# Mutations in a nanobody directed at UPF0102 protein SAMN02745118_01398

The target is UPF0102 protein SAMN02745118_01398 from Halanaerobiales.

Target sequence: MMLSKQELGRLGEKLASKYLLKKEYQIIEQNYRCRLGEIDIIAYKDNYFIFVEVKAKQNQNFGLPQEEVDFRKQQKIQQVARYYISQNPDLNVDFRFDVIAILYQGDDDYQLSHLRNAFSVV

Starting nanobody, numbered sequentially along the chain: EVQLVESGGGLVKPGGSLRLSCAASGFKLGPFRVAWFRQAPGKEREFVSAISFPGRTHYADSVKGRFTISRDNAKNSLYLQMNSLRAEDTAVYYCARRDQYSDSFSEDVFDYWGQGTLVTVSS

Predicted complex (target, then binder):
């Protein structure tokens, strides 16, 4: 059964959030938006804000979607993250960028990978 | 371990003021949505106020303009300044931390709770 692009994106973010909670991350924001761009999930663990890009695909027999985030998308995520952190500079936390890739195969069947530090803090 | 400890409750006359404190340990308070709830005798626990990173605040209509939520990251503490107190503000006040993202202020989305501090507004 095929999900719409929007349905797949929402499901991907839901599954990513469930995974992160099981791994003892706290979910601070979902679908954060500002003038500079957007971030799918902002999580927190061990004095890090973790800015997470969620990539979801469906009905592919060749495995998980590519975990790489193109350079332009990386720049936007980095800009949004710096803005987010700068709003409370006295908090003194670290941050990193992760990717969660999901292959949805129907009903309750999916594969998930979590790439930590998927691209550099610049 | 995560702990939240409220203090500052007491007896106060109508129209008076009181400041509640919530000391957090085992985590940094600043990144999280943290909130005050209250429970009057015989009633369900209800939302009072919340503060979220980076400093956005929310208030229940019944307290807006009278109560002020704030936090101090250096002391890792949450505060509730309560002014113009009324008899209906009598309740046990709790602080709480959200671990799951939600636009709701239902108690169900808050995972960690303090023990509460009693506020009594009486003549």
């Amino acid at each position: 059964m095929m999900l719409s692009k929007q349905e797949l994106g929402r499901l991907g973010e839901k599954l990513a959030s469930k995974y992160l909670l099981k791994k003892e991350y706290q979910i601070i924001e979902q679908n954060y938006r500002c003038r500079l761009g957007e971030i799918d999930i902002i999580a927190y663990k061990d004095n890090y804000f973790i800015f997470v890009e969620v990539k979801a695909k469906q009905n592919q027999n060749f495995g998980l979607p590519q975990e790489e985030v193109d350079f332009r998308k990386q720049q936007k995520i980095q800009q949004v993250a710096r803005y987010y952190i700068s709003q409370n500079p006295d908090l003194n936390v670290d941050f990193r960028f992760d990717v969660i890739a999901i292959l949805y195969q129907g009903d309750d069947d999916y594969q998930l990978s979590h790439l930590r530090n998927a691209f550099s803090v610049v | 371990e995560v702990q939240l400890v409220e203090s500052g409750g007491g007896l106060v006359k109508p129209g008076g003021s009181l400041r509640l404190s919530c000391a957090a340990s085992g985590f940094k308070l600043g990144p999280f949505r943290v909130a005050w709830f209250r429970q009057a005798p015989g009633k369900e626990r209800e939302f009072v106020s919340a503060i979220s990173f980076p400093g956005r605040t929310h208030y229940a209509d019944s307290v807006k303009g009278r109560f002020t939520i704030s936090r101090d990251n250096a002391k890792n503490s949450l505060y509730l300044q309560m002014n113009s107190l009324r008899a209906e503000d009598t309740a046990v006040y709790y602080c709480a931390r959200r671990d799951q993202y939600s636009d709701s202020f239902s108690e169900d989305v808050f995972d960690y709770w303090g023990q509460g501090t009693l506020v009594t507004v009486s003549s």

Every structure and every verdict on binding below comes from computational prediction, and none has been measured.

## The CDR1 hydrophobic patch and the CDR3 strand contact

P31V is predicted to be tolerated, performing about as well as the starting design, which remains the reference. The binder's proline, in CDR1, rests against target Y44, F49 and L91. Valine, also small and nonpolar, keeps these contacts and reaches target I28. Elsewhere the binder gains some packing but loses backbone hydrogen bonds from P54 to target N88 and from D99 to target I27, so the changes may offset one another.

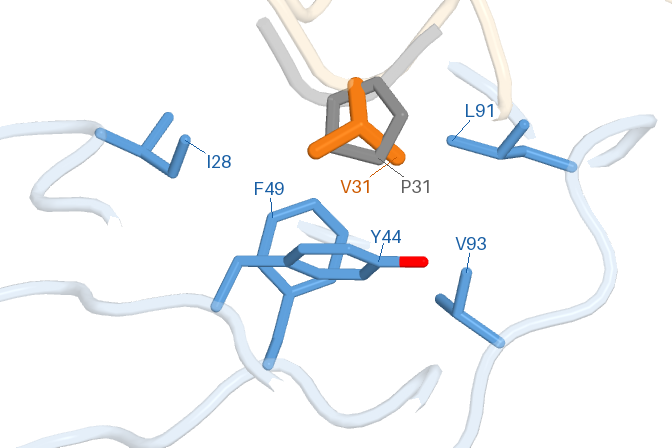
P31V is shown with the old side chain in gray, the new one in orange, and target I28, Y44, F49, L91 and V93 in blue. Only one of the repeated predictions is pictured each time, with dashes for its possible hydrogen bonds; only those that persist from model to model count as bonds in the text.

Q100N, in CDR3, is predicted to be strongly advantageous, and this variant becomes the reference. Both amide side chains lie against target L21, while the neighboring binder residue Y101 gains contact with target I28. A side chain shorter by one methylene may let the loop settle closer to the target strand, although so modest a change in contacts does not fully explain the size of the gain.

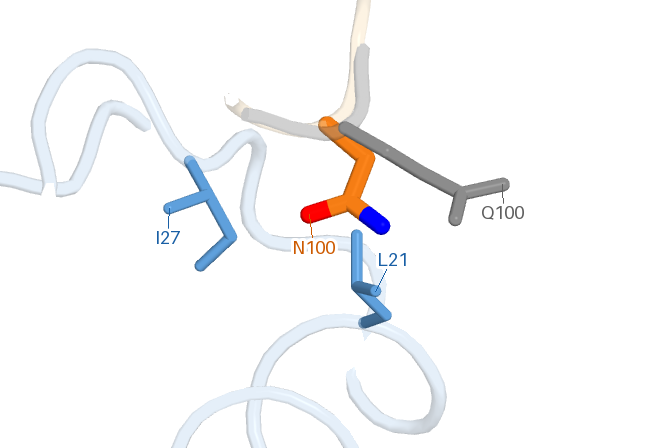
Q100N is shown beside target L21 and I27.

For D99W, the prediction is severe damage. The binder's aspartate lies against target Q26, and its backbone hydrogen-bonds to that of target I27. Tryptophan loses this bond and only grazes Q26. The bulky indole apparently finds no pocket here and may hinder the loop's approach to the strand.

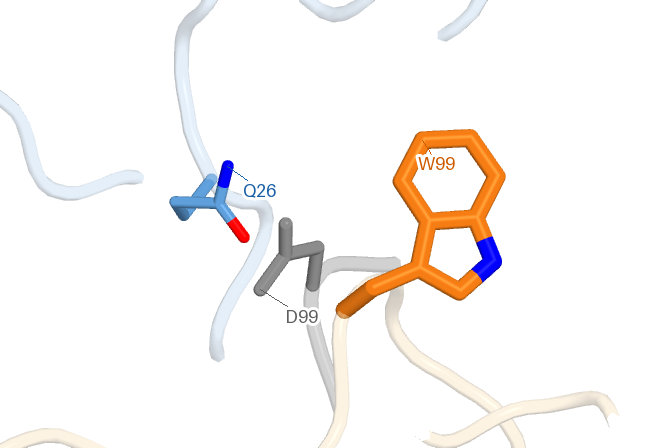
D99W is shown next to target Q26.

Back in CDR1, P31E is predicted to be highly damaging. The variant cannot be placed reliably on the target, so its contacts are unknown. A plausible cause is the cost of burying a carboxylate among target Y44, F49 and L91, a largely nonpolar patch that accepts both proline and valine.

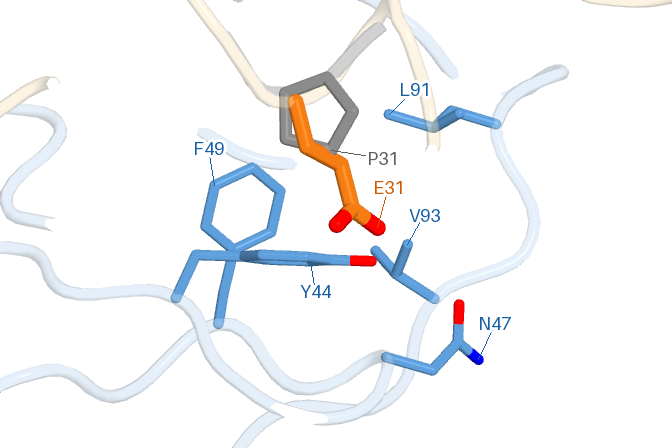
P31E is overlaid on the reference pose, near target Y44, N47, F49, L91 and V93.

D99S is predicted to be advantageous and joins Q100N in the reference. Serine only brushes target Q26, I27 and I28. Like tryptophan, it gives up the backbone bond to I27, which suggests that size matters more at this position than that bond does. CDR2 also adjusts: binder F53 gains contact with target I85 and a backbone hydrogen bond to target N88, while binder P54 loses its own bond to N88 and meets target Y84. The benefit may therefore come from how the whole binder sits.

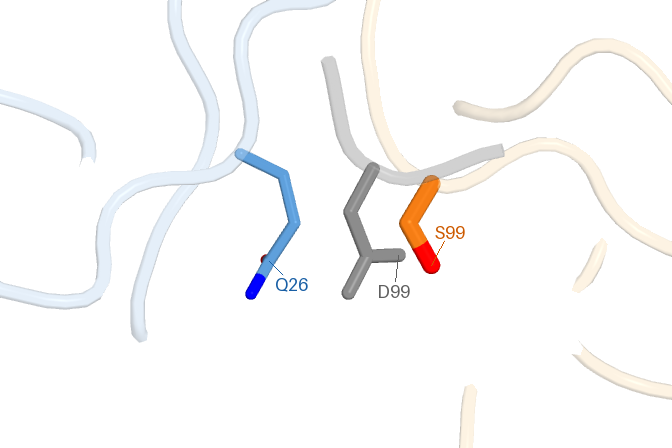
D99S is shown alongside target Q26.

## The loops near the target helix

G30K+P54K, spanning CDR1 and CDR2, is predicted to be severely damaging. In the reference, binder G30 lightly touches target N88 and L91, and binder P54 sits against Y84 and Q87 on a target helix. No trustworthy arrangement emerges for the variant. Long, charged lysines could crowd either site, and replacing glycine or proline could reshape either loop, but the two effects cannot be separated.

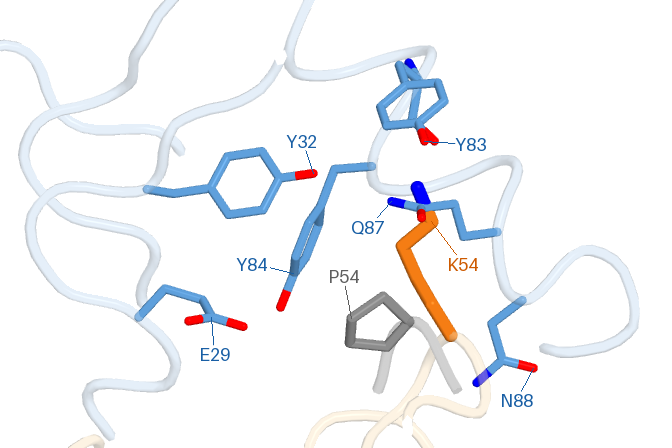
P54K is superimposed on the reference pose, with target residues including E29, Y84, Q87 and N88.

The single mutation P54W is predicted to do heavy damage. Again the modelled complex is too uncertain to show what replaces the contacts with target Y84 and Q87. Binder position 54 is thus sensitive on its own, perhaps because the compact proline ring both fits against the helix and constrains the CDR2 turn.

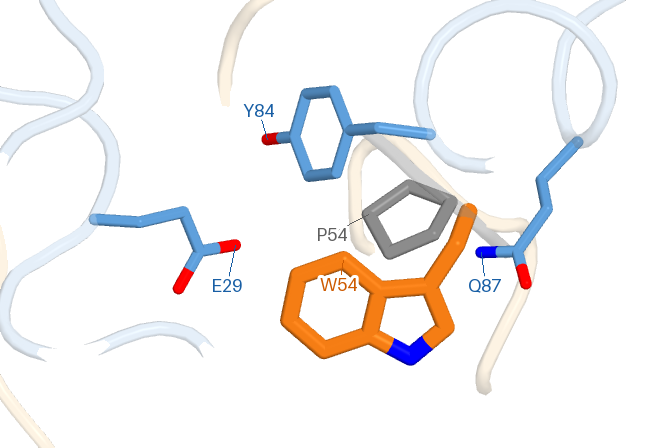
P54W is shown with target E29, Y84 and Q87.

## CDR3 along the target strand

N100Y is predicted to be damaging. In the current reference, the binder's asparagine contacts target L21 and hydrogen-bonds to the backbone of target I27. Tyrosine loses both interactions and keeps only a glancing contact with I27. A short amide is well suited to bonding with an exposed strand backbone, whereas the aromatic ring is probably too large for this spot.

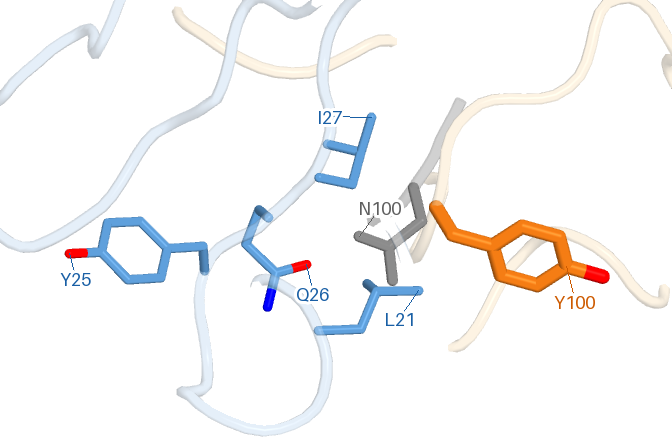
N100Y is shown among target L21, Y25, Q26 and I27.

With R98P, the predicted damage is severe. The binder's arginine hydrogen-bonds to the backbone of target I28, while proline makes no persistent contact with the target. Binder N100 also loses its bond to target I27. Proline has no hydrogen-bond donor and restricts the backbone, so it may both remove an anchor and distort the adjoining loop.

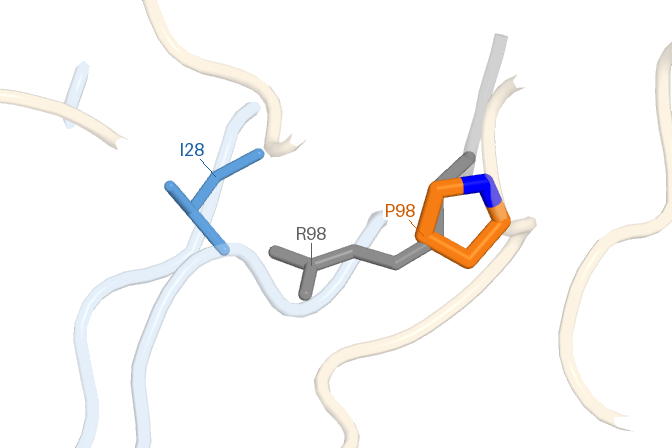
R98P is shown near target I28.

## The hydrophobic center and its rim

F53G+S99E is predicted to be a damaging pair. Binder F53 nestles among target F49, Y84, I85, N88 and L91, and glycine retains only the backbone bond to N88. Glutamate at binder position 99 stays as peripheral as serine, though binder N100 loses contact with target L21. New hydrogen bonds from binder G30 and R71 to target N88, and from binder N73 to target P89, do not compensate. Lost hydrophobic packing is a likely cause, but the glutamate may contribute.

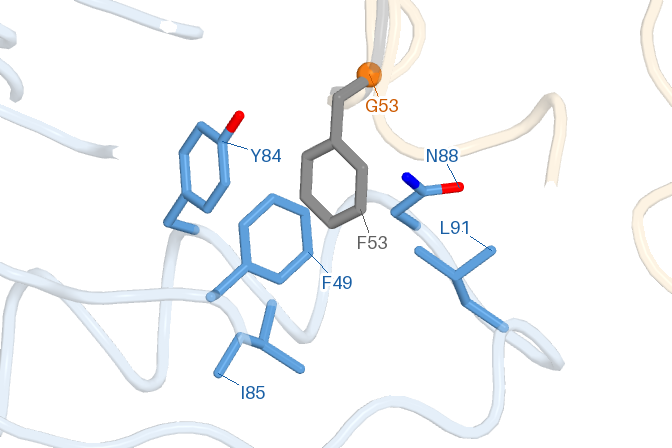
F53G is shown with target F49, Y84, I85, N88 and L91.

K28R+S99P is predicted to be strongly damaging. In CDR1, arginine preserves the lysine's hydrogen bond to target N47 but not the one to the backbone of target N92. Proline at binder position 99 merely skims target Q26 and I27. CDR2 loses its packing with target Y84 and I85 and its backbone bond to target N88, although binder R56 gains a salt bridge to target E29. Either mutation could underlie this shift.

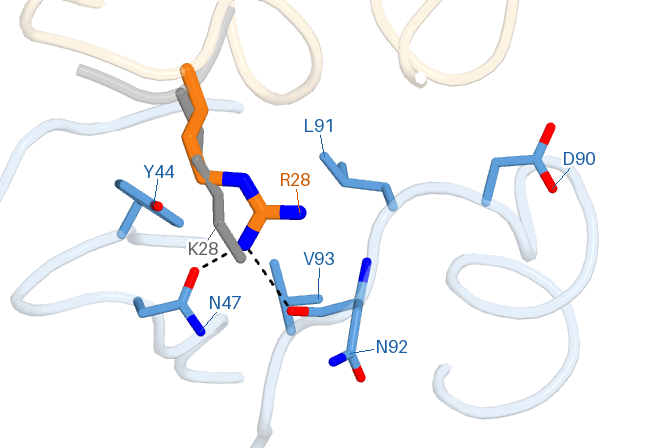
K28R is shown with target residues including N47, L91 and N92.

P31V+F53M is predicted to be advantageous, and both mutations pass into the reference. Valine again adds target I28 to the contacts made by proline. Methionine gives up target I85 but keeps F49, Y84, N88 and L91, along with the backbone bond to N88. Binder G30 gains a backbone bond to that same asparagine, and target L91 now meets binder K28 in place of N73. The flexible methionine may adapt better than a rigid ring to the patch it shares with valine, though this variant alone cannot apportion the credit.

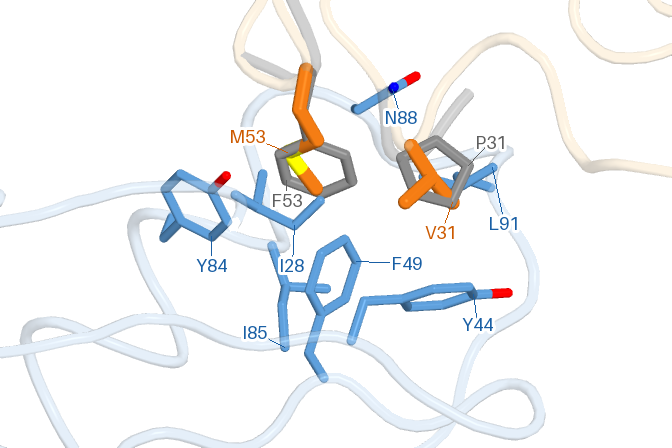
P31V+F53M is shown against target I28, Y44, F49, Y84, I85, N88 and L91.

The reversion M53F is predicted to be damaging. Phenylalanine touches the same target residues as methionine, but the backbone bonds from binder positions 53 and 30 to target N88 disappear, as does the contact between binder P54 and target Y84. Because V31 is unchanged, this comparison isolates a benefit of methionine when valine is present, probably through a better fit of the surrounding backbone.

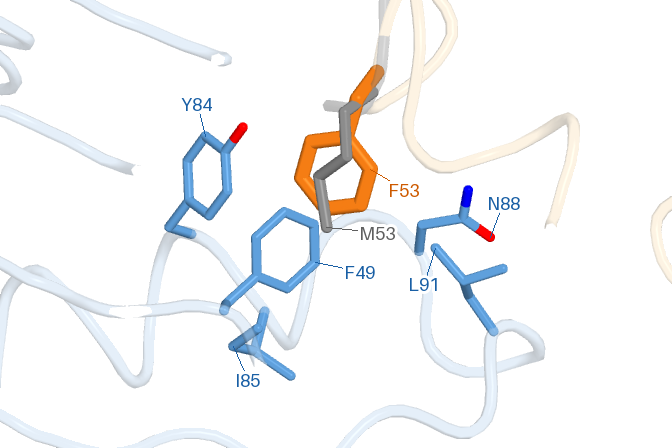
M53F is shown amid target F49, Y84, I85, N88 and L91.

## Side chains facing the target strand

For F32Q+Y101Q, the predicted effect is damaging. Binder F32 covers target Q26, I28 and Y44, whereas its replacement only hydrogen-bonds to Q26. Binder Y101 lies along target I27, I28, E29 and Q30 and pairs with the I27 backbone, whereas glutamine there makes just a faint contact with target L21. Contacts also shift around binder K28, which loses its bond to target N47. The broad aromatic faces seem to supply packing that glutamine cannot, but their separate contributions are unresolved.

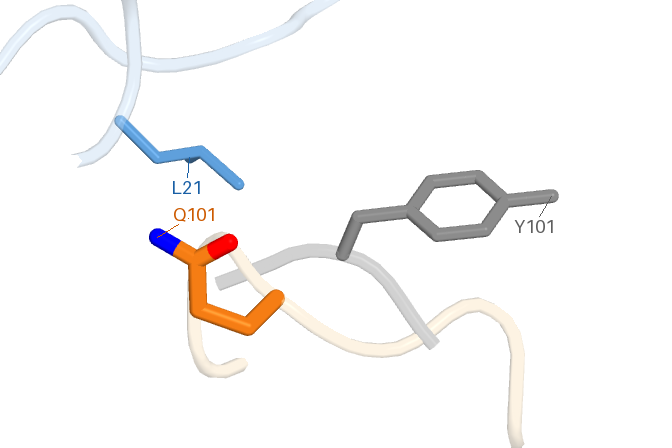
Y101Q is shown near target L21, with the reference binder laid onto the variant's pose.

R97Y, at the base of CDR3, is predicted to be damaging. The binder's arginine has only marginal contact with target Q26, and tyrosine has no stable contact at all, so direct interactions explain little. Some hydrogen bonds form elsewhere, but binder M53 loses its bond to target N88, and binder K28 and N100 lose packing with target L91 and L21, respectively. R97 may help position the loops.

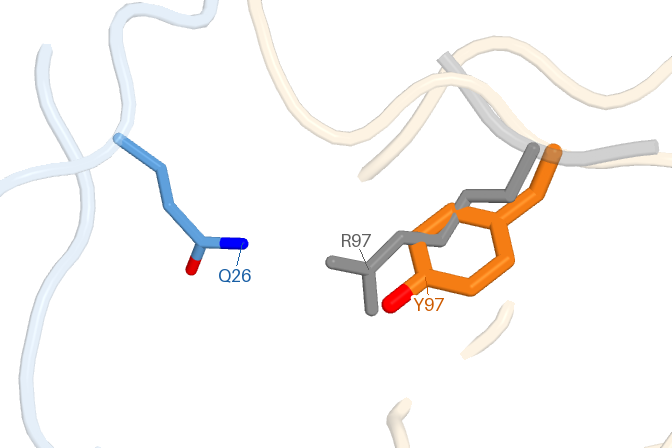
R97Y is shown beside target Q26.

Y101W is predicted to be tolerated, with no clear change, so the reference keeps tyrosine. Tryptophan reproduces the backbone pairing with target I27 and the packing along target I27 through Q30. The site appears to accept either aromatic face, with no particular need for the tyrosine hydroxyl.

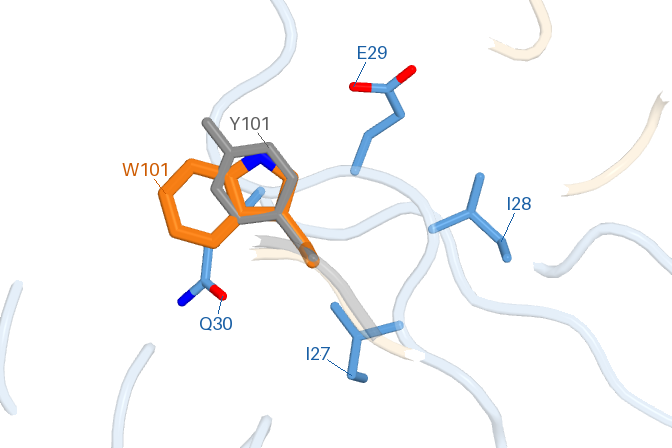
Y101W is shown along target I27, I28, E29 and Q30.

## The CDR2 turn

P54H is predicted to be damaging. Histidine keeps the contact with target Q87 and adds a hydrogen bond to target E29, but it loses target Y84, and binder N100 no longer rests against target L21. As with tryptophan, the loss of proline's compact shape or backbone restraint may be responsible, and a new polar contact does not make up for it.

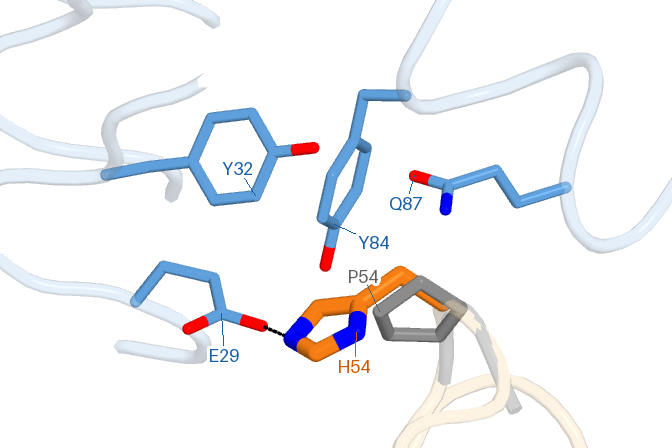
P54H is shown with target E29, Y32, Y84 and Q87.

## The interface as a whole

The best design is P31V+F53M+D99S+Q100N. It is predicted to be strongly advantageous relative to the starting nanobody, and its interface is modelled with confidence.

Final sequence: EVQLVESGGGLVKPGGSLRLSCAASGFKLGVFRVAWFRQAPGKEREFVSAISMPGRTHYADSVKGRFTISRDNAKNSLYLQMNSLRAEDTAVYYCARRSNYSDSFSEDVFDYWGQGTLVTVSS

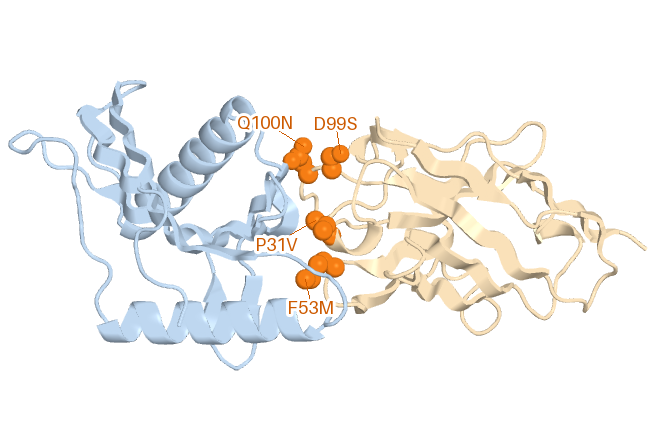
The whole final complex is shown with the target in pale blue, the binder in pale orange and the side chains that differ from the start as orange spheres.

The predictions favor a binder that covers the target's hydrophobic surface at I28, Y44, F49, Y84 and L91 with well-fitting nonpolar side chains. On the binder, this means valine or proline at position 31, methionine at 53 when paired with V31, and proline at 54. F32 also covers this surface, although it is changed only as part of a pair. At the rim, binder K28 hydrogen-bonds to target N47 and N92, while binder N73 and the backbones of G30 and M53 engage target N88.

Along the target strand from Q26 to Q30, the predictions favor a CDR3 that bonds to the target backbone through arginine at 98, asparagine at 100 and the main chain of tyrosine or tryptophan at 101. A small serine at 99 and arginine at 97 are preferred even though they make little direct contact.

The predictions argue against a negative charge at binder position 31, bulky rings at 54, 97, 99 or 100, and proline at 98. Paired mutations also caution against removing the nonpolar side chain at 53 or the aromatic rings at 32 and 101. Several damaging variants gain hydrogen bonds or a salt bridge, so new polar contacts are not expected to substitute for the existing packing and backbone bonds.